Changing a nanobody's interface with a Nocardia immunity protein

The target is immunity protein 35 of a polymorphic toxin system from Nocardia: MSESESTEHSGGDLRLARVYDARDRRGLPIIDRPPVDPQLHEALLTYLEAAPVVLAARSLDIDEFAPDDRDVPMNYRTDGTWIWSGSVPHYLRKHGLPPEPGLVDHIRARDFQLPEVDEHTKDRAVSVITGP

The starting nanobody, numbered sequentially along its chain: QVQLVESGGGLVQPGGSLRLSCAASGSISSFFYMGWYRQAPGEQRESVASMTSSGTTYYADSVKGRFTISRDNAKNTVALQMNSLKPEDTAVYYCHANLLRRGRSQQYWGQGTQVTVSS

Computed backbone of the complex, before any changes:
């Protein structure tokens, strides 16, 4: 049995999106995902940046895809089903790097309509981000 | 400056075949994806096929089974084999890539190559 089994999250409702898929031998991020269709780009960004923030820090992080830049928001957002780092829309906007495909498919299936997210769900999202 | 250079377009009869090629010029470390989009007059640009650096491929439903994206032996070069071409495949085909250069990721578009399928 592998020791790396617990990606299971409570309720099955909240999934934390992976910013990248792996790192190579030199530590560089690997993104093995379909590119975002150009006609969906702005709608996807609007959704990803309009969802409520559930956790934030004042400081900015280093852009791993432009390491001289420190401009990545250190926050997390949720739509009640998924949770994503502010780096996700940042990398999409600046670098055209696709979000996790399951998240993109989810947003498309919602026709880009943000649901309302109640406070209980926001609290659950924080617990997922910070761990039990 | 990096440029994407397409080749292989042209005029072909329905049922015919064409092979497009796209090469990235300049000094690049690798790519996150390379692929093909197309645009017919009065239409929006649409995805046709793409390949990630690991070799995973993605296709539009309208071309599955007829088009094959592959990586040429040359680094950072991809090709699109287009078989059983139909008049509705007529479009300008654009190479698109997200390239990694000196640790920096950036998107690029080629100038486009015309594919015309007409009897």
């Amino acid at each position: 049995m592998s020791e790396s089994e617990s990606t299971e999250h409570s309720g099955g409702d909240l999934r934390l999106a992976r910013v990248y898929d792996a790192r190579d031998r030199r530590g560089l991020p690997i993104i093995d995902r379909p590119p975002v269709d150009p006609q969906l780009h702005e709608a996807l960004l609007t959704y990803l940046e309009a969802a409520p923030v559930v956790l934030a820090a004042r400081s900015l992080d280093i852009d791993e895809f432009a390491p001289d830049d420190r401009d990545v928001p250190m926050n997390y957002r949720t739509d009640g089903t998924w949770i994503w780092s502010g780096s996700v829309p940042h990398y999409l906007r600046k670098h055209g790097l696709p979000p996790e495909p399951g998240l993109v498919d989810h947003i498309r299936a919602r026709d880009f309509q943000l649901p309302e997210v109640d406070e209980h769900t926001k609290d659950r999202a924080v617990s997922v981000i910070t761990g039990p | 400056q990096v440029q994407l250079v397409e080749s292989g377009g042209g005029l072909v009869q329905p049922g015919g075949s064409l092979r497009l090629s796209c090469a990235a010029s300049g000094s690049i470390s690798s790519f996150f994806y390379m692929g093909w989009y197309r645009q017919a007059p009065g239409e929006q640009r649409e995805s046709v096929a793409s390949m990630t650096s690991s070799g995973t491929t993605y296709y539009a439903d309208s071309v599955k089974g007829r088009f094959t994206i592959s990586r040429d032996n040359a680094k950072n070069t991809v090709a699109l084999q287009m078989n059983s071409l139909k008049p509705e495949d007529t479009a300008v085909y654009y190479c698109h890539a997200n390239l990694l250069r000196r640790g920096r990721s950036q998107q690029y578009w080629g100038q486009g190559t015309q594919v015309t399928v007409s009897s």

All structures, and all judgments of whether a change helps or harms binding, are computed rather than measured.

Mutant 1. T52G/Y58L alters two CDR2 residues: Thr52, which hydrogen-bonds to target Asp32, and Tyr58, which rests on target Arg33 and Pro34. For T52G/Y58L, predicted binding is far lower than for the starting design, which remains the running best. No reliable pose emerges. Losing either the hydrogen bond or the ring could be responsible.

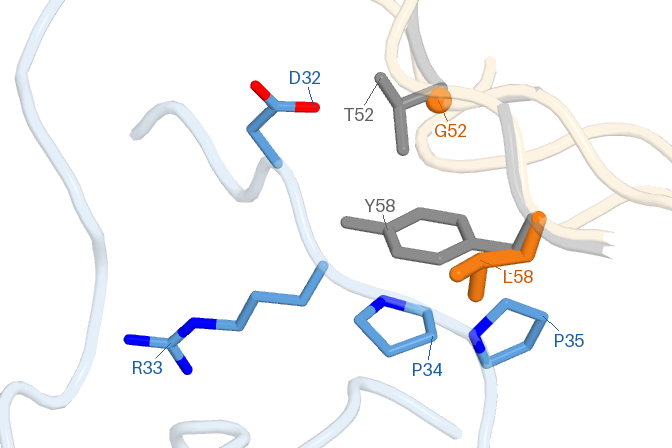
T52G/Y58L laid onto the earlier pose by target Asp32 to Pro35, with old side chains gray, new ones orange and target residues blue. In every panel, a dashed line is a polar contact in that particular model; the discussion ignores those that don't recur across predictions.

Mutant 2. F32I replaces a CDR1 ring lying against target Phe65 and Leu97. Edited by F32I, the binder is expected to bind far more strongly, and it becomes the running best. Ile32 touches the same pair, although binder Ser54 loses its hydrogen bond to target Asp32. The smaller, branched side chain may fit this hydrophobic patch more comfortably.

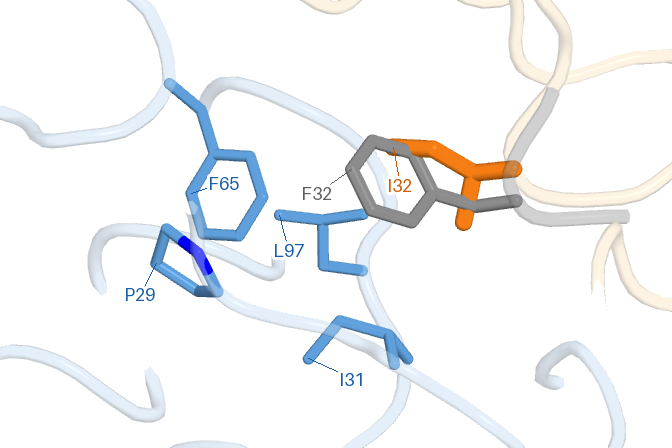
F32I beside target Pro29, Ile31, Phe65 and Leu97.

Mutant 3. Y33D replaces a CDR1 tyrosine that contacts target Pro35 and hydrogen-bonds to the backbone of target Gly96. Computed for Y33D: weaker binding, so the change is dropped. Asp33 finds no lasting partner, probably because it is too short and too polar to stand in for the ring.

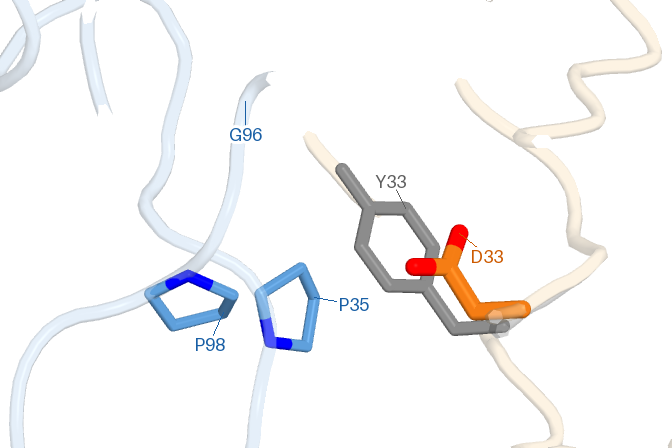
Y33D beside target Pro35, Gly96 and Pro98.

Mutant 4. Y33R/S54F changes the same tyrosine along with Ser54, which only grazes target Ile30 and Asp32. The Y33R/S54F form is predicted to grip the target far less tightly and is set aside. It cannot be placed with confidence, and the effects of the new charge and the added bulk cannot be separated.

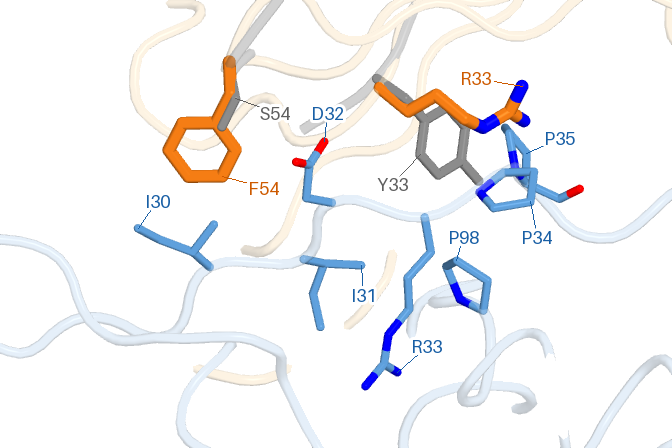
Y33R/S54F laid onto the earlier pose, with target Ile30 to Pro35 and Pro98.

Mutant 5. T56K/Y58F removes two CDR2 hydroxyls. Thr56 hydrogen-bonds to target Asp32, while Tyr58 bonds to that residue's backbone and covers target Arg33 and Pro34. With T56K/Y58F, modelled binding comes out stronger than for the running best, and both changes are kept. Both new side chains lie against target Asp32, Phe58 retains the ring's contacts, and binder Ser54 regains its hydrogen bond. Lysine may suit the acidic neighbour, though no salt bridge appears and neither change can be credited alone.

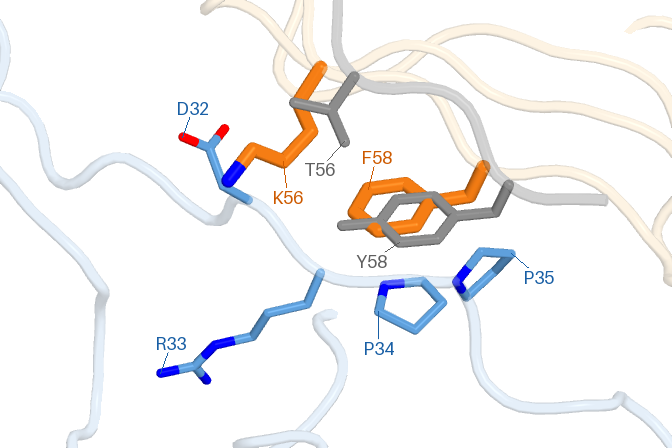
T56K/Y58F beside target Asp32, Arg33, Pro34 and Pro35.

Mutant 6. S30D places an acid in CDR1, where Ser30 has no stable contact with the target. For S30D, predicted binding is higher, and the change joins F32I/T56K/Y58F in the running best. Asp30 forms a salt bridge with target Arg26, the likely source of the gain. Binder Tyr33 also changes partners, giving up target Gly96 for Ile31, Leu97 and the Arg33 backbone.

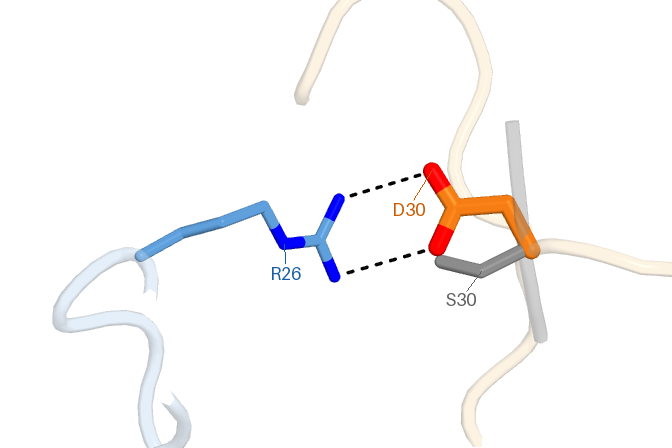
S30D beside target Arg26.

Mutant 7. N98H replaces a CDR3 asparagine that hydrogen-bonds to the backbone of target His95. If the binder carries N98H, it is expected to bind far less strongly, so Asn98 stays. His98 touches target Leu97 instead of making that bond, and binder Tyr33 loses its own contact with Leu97. The ring apparently cannot reproduce the amide's bonding geometry.

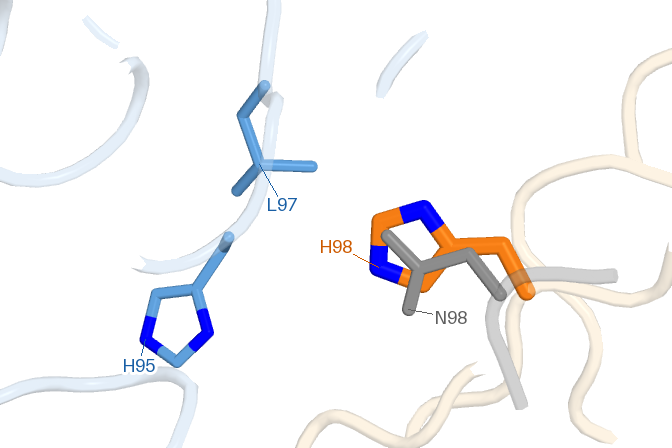
N98H beside target His95 and Leu97.

Mutant 8. Y33L/S54G changes Tyr33, now against target Ile31, Leu97 and Pro98 and bonded to the target's Arg33 backbone, and Ser54, bonded to target Asp32. Computed for Y33L/S54G: much weaker binding, and neither change is kept. The binder docks differently, with Leu33 on target Thr130 and Gly54 lacking a steady partner. The lost ring and hydrogen bonds may have helped fix the original orientation.

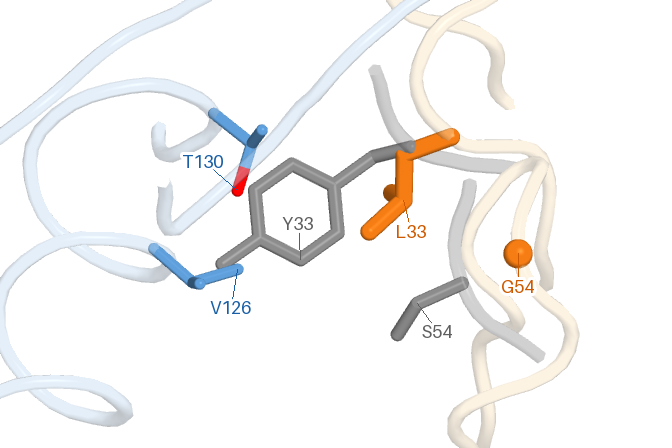
Y33L/S54G near target Val126 and Thr130, with the old binder laid onto the new pose.

Mutant 9. K56I/S105L makes two polar positions hydrophobic. Lys56 leans on target Asp32, while Ser105 in CDR3 hydrogen-bonds to target His95 and pairs backbone to backbone with target Phe65. This form is predicted to grip far less tightly and is discarded. The pose shifts, leaving Ile56 without steady contact and Leu105 against target Phe65 with neither hydrogen bond. Either change could drive the shift.

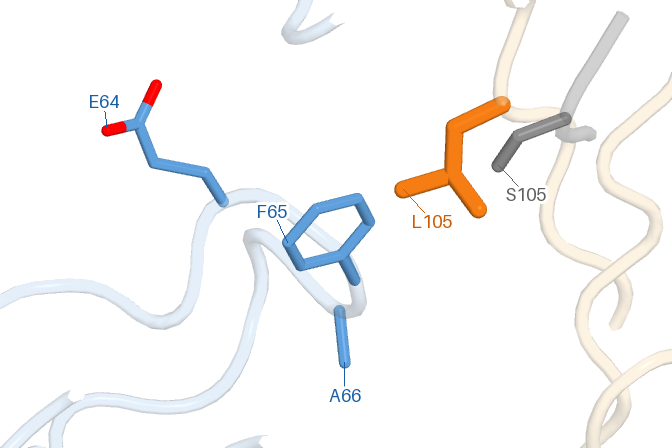
S105L near target Glu64, Phe65 and Ala66, with the old binder laid onto the new pose.

Mutant 10. G103V adds a side chain where CDR3 skims the target loop from Glu64 to Pro67. With G103V, computed binding comes out far weaker than for the running best, which stands. Val103 reaches target Pro67, but binder Ser47 loses a backbone hydrogen bond to target Asp37, and binder Glu46 comes near that like charge. Glycine may permit a close approach or loop shape that valine does not.

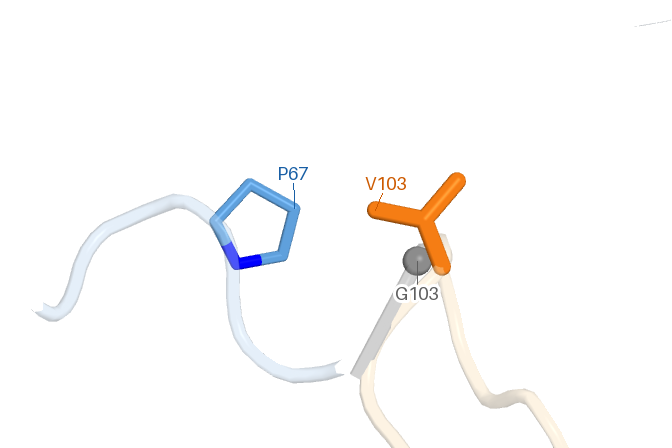
G103V beside target Pro67.

Mutant 11. S105E substitutes an acid for the serine bonded to target Phe65 and His95. For S105E, predicted binding is far lower, and the serine is retained. Glu105 holds no steady contact, and neighbouring binder Arg104 loses its salt bridge to target Asp69. A long, charged side chain seems to unseat this stretch of CDR3.

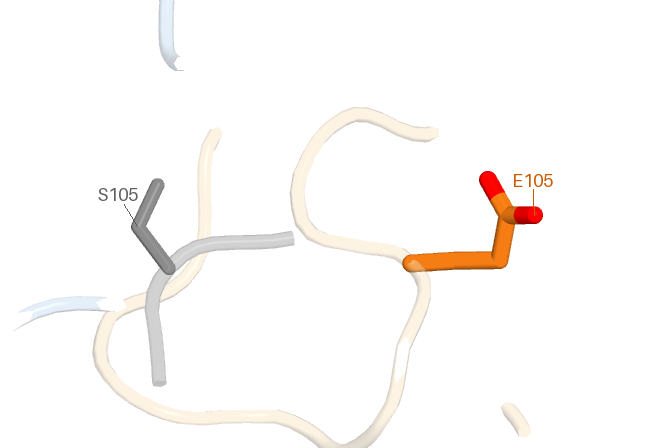
S105E with the old binder laid onto the new pose and no target residue near enough to draw.

Mutant 12. Y33R/S105A removes both the ring lying on target Ile31, Leu97 and Pro98 and the hydroxyl bonded to target His95. So edited, the binder is expected to bind far less strongly, and the pair is rejected. No trustworthy pose results, so contacts cannot show which loss matters more.

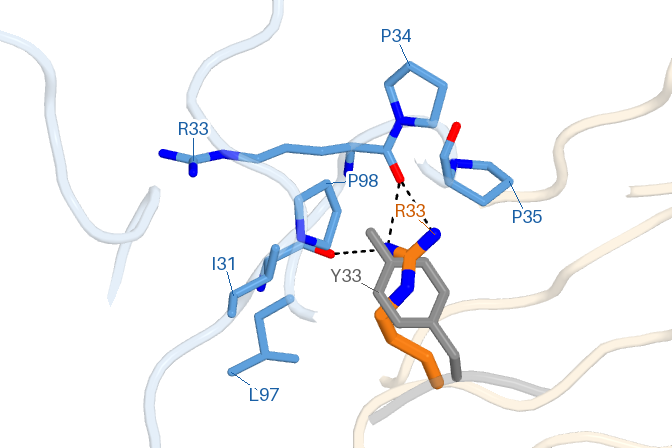
Y33R with target Ile31, Arg33 to Pro35, Leu97 and Pro98.

Mutant 13. Y33R/G103N replaces that same ring and the glycine that brushes target Glu64 to Pro67. Computed for Y33R/G103N: far weaker binding, leaving the running best unchanged. Again the pose is uncertain. Arginine plausibly suits the tyrosine's nonpolar surroundings poorly, but each mutant carrying it has a second change.

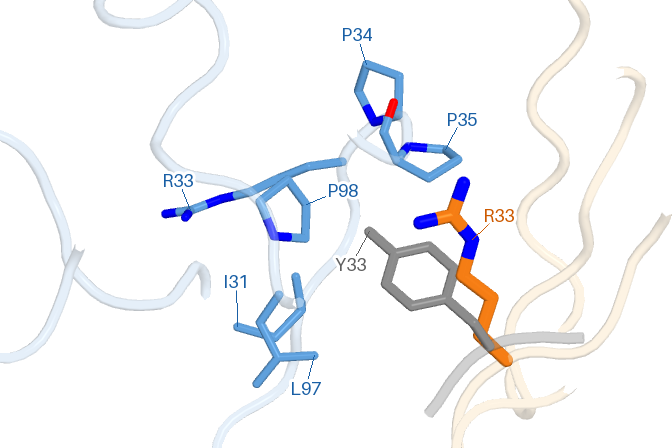
Y33R laid onto the earlier pose, with target Ile31, Arg33 to Pro35, Leu97 and Pro98.

Mutant 14. N98G deletes the side chain that bonds to the backbone of target His95. The N98G form is predicted to grip much less tightly and is not carried forward. It yields no dependable pose. Together with N98H, this suggests that the amide's hydrogen bond matters, since neither a larger nor a smaller residue substitutes.

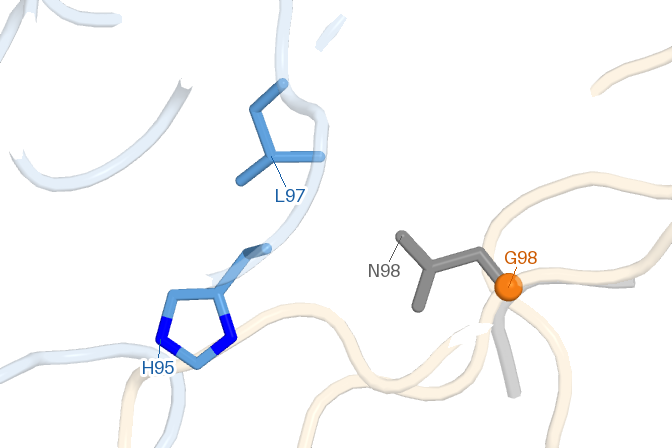
N98G laid onto the earlier pose, with target His95 and Leu97.

Mutant 15. Q107Y replaces a CDR3 glutamine that also bonds to the backbone of target His95. With Q107Y, modelled binding comes out far weaker than for the running best, so Gln107 remains. Tyr107 lies on target His95 and Gly96 without the bond, and binder Tyr33 loses its hold on target Ile31, Arg33 and Leu97. The added packing apparently fails to repay these losses.

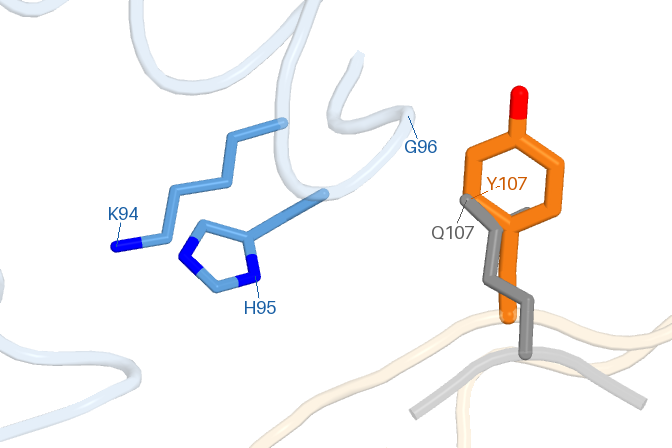
Q107Y beside target Lys94, His95 and Gly96.

Mutant 16. S105V puts a small hydrophobic residue in place of the serine bonded to target Phe65 and His95. For S105V, predicted binding is far lower, and the change is dropped. Val105 bonds to both through its backbone, but the side-chain bond is gone. It also presses on target Phe65, which binder Ile32 no longer touches. The missing hydroxyl, common to every replacement here, is a likely cause.

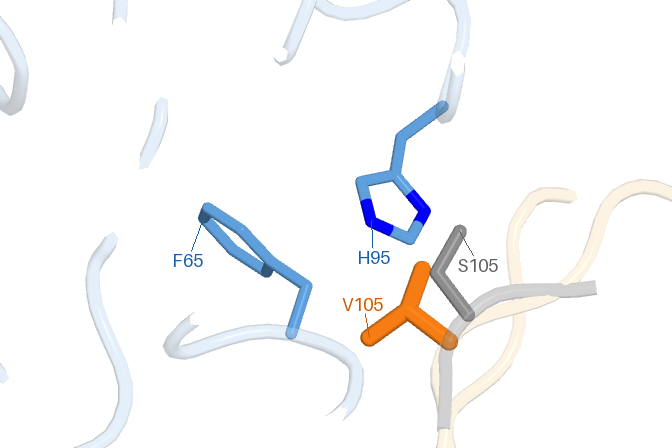
S105V beside target Phe65 and His95.

Mutant 17. Y33I substitutes an aliphatic residue for the tyrosine that spans target Ile31, Leu97 and Pro98 and bonds to the target's Arg33 backbone. Edited by Y33I, the binder is expected to bind far less strongly, so Tyr33 stays. The pose changes, bringing Ile33 to target Thr130. Hydrophobicity alone seems unable to replace tyrosine's reach, flat ring and hydroxyl.

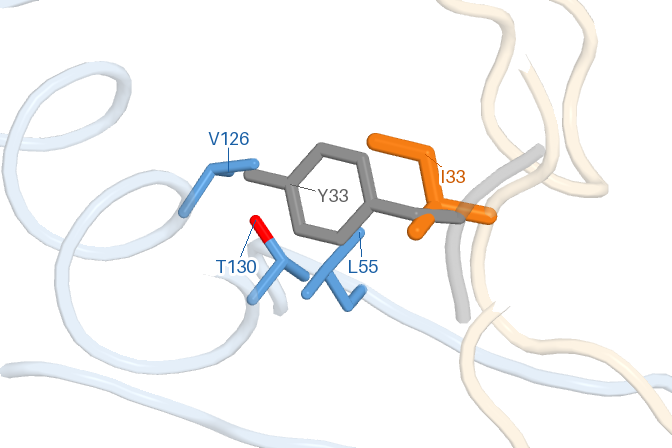
Y33I near target Leu55, Val126 and Thr130, with the old binder laid onto the new pose.

The best design overall is mutant 6, S30D/F32I/T56K/Y58F, which has a confidently modelled interface and is predicted to bind far better than the start: QVQLVESGGGLVQPGGSLRLSCAASGSISDFIYMGWYRQAPGEQRESVASMTSSGKTFYADSVKGRFTISRDNAKNTVALQMNSLKPEDTAVYYCHANLLRRGRSQQYWGQGTQVTVSS

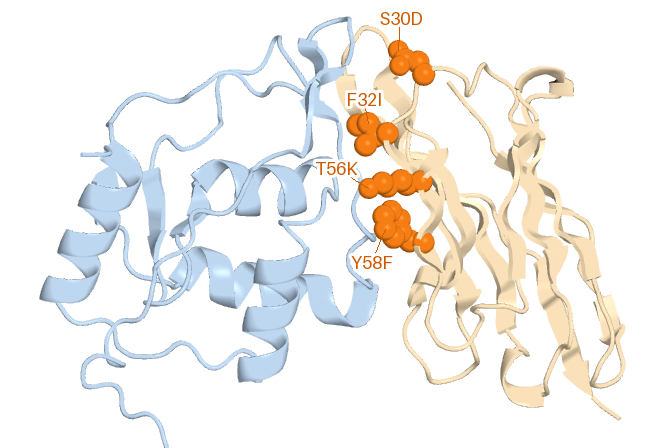
The final complex, with the target pale blue, the binder pale orange and the S30D/F32I/T56K/Y58F side chains as orange spheres.

The predictions favor a binder that holds this target's loops with well-fitted packing and specific hydrogen bonds. In CDR1 they favor an acid at 30 facing target Arg26, isoleucine over phenylalanine at 32 against target Phe65 and Leu97, and tyrosine at 33. In CDR2, where the evidence comes only from paired changes, they favor Thr52, Ser54 and Lys56 around target Asp32, with an aromatic ring at 58 over target Arg33 and Pro34. In CDR3 they favor glycine at 103 and the neutral polar side chains of Asn98, Ser105 and Gln107, all bonded to target His95. The changes to avoid are replacing Tyr33, adding bulk at 103, and trading the CDR3 hydrogen bonds for extra packing or charge.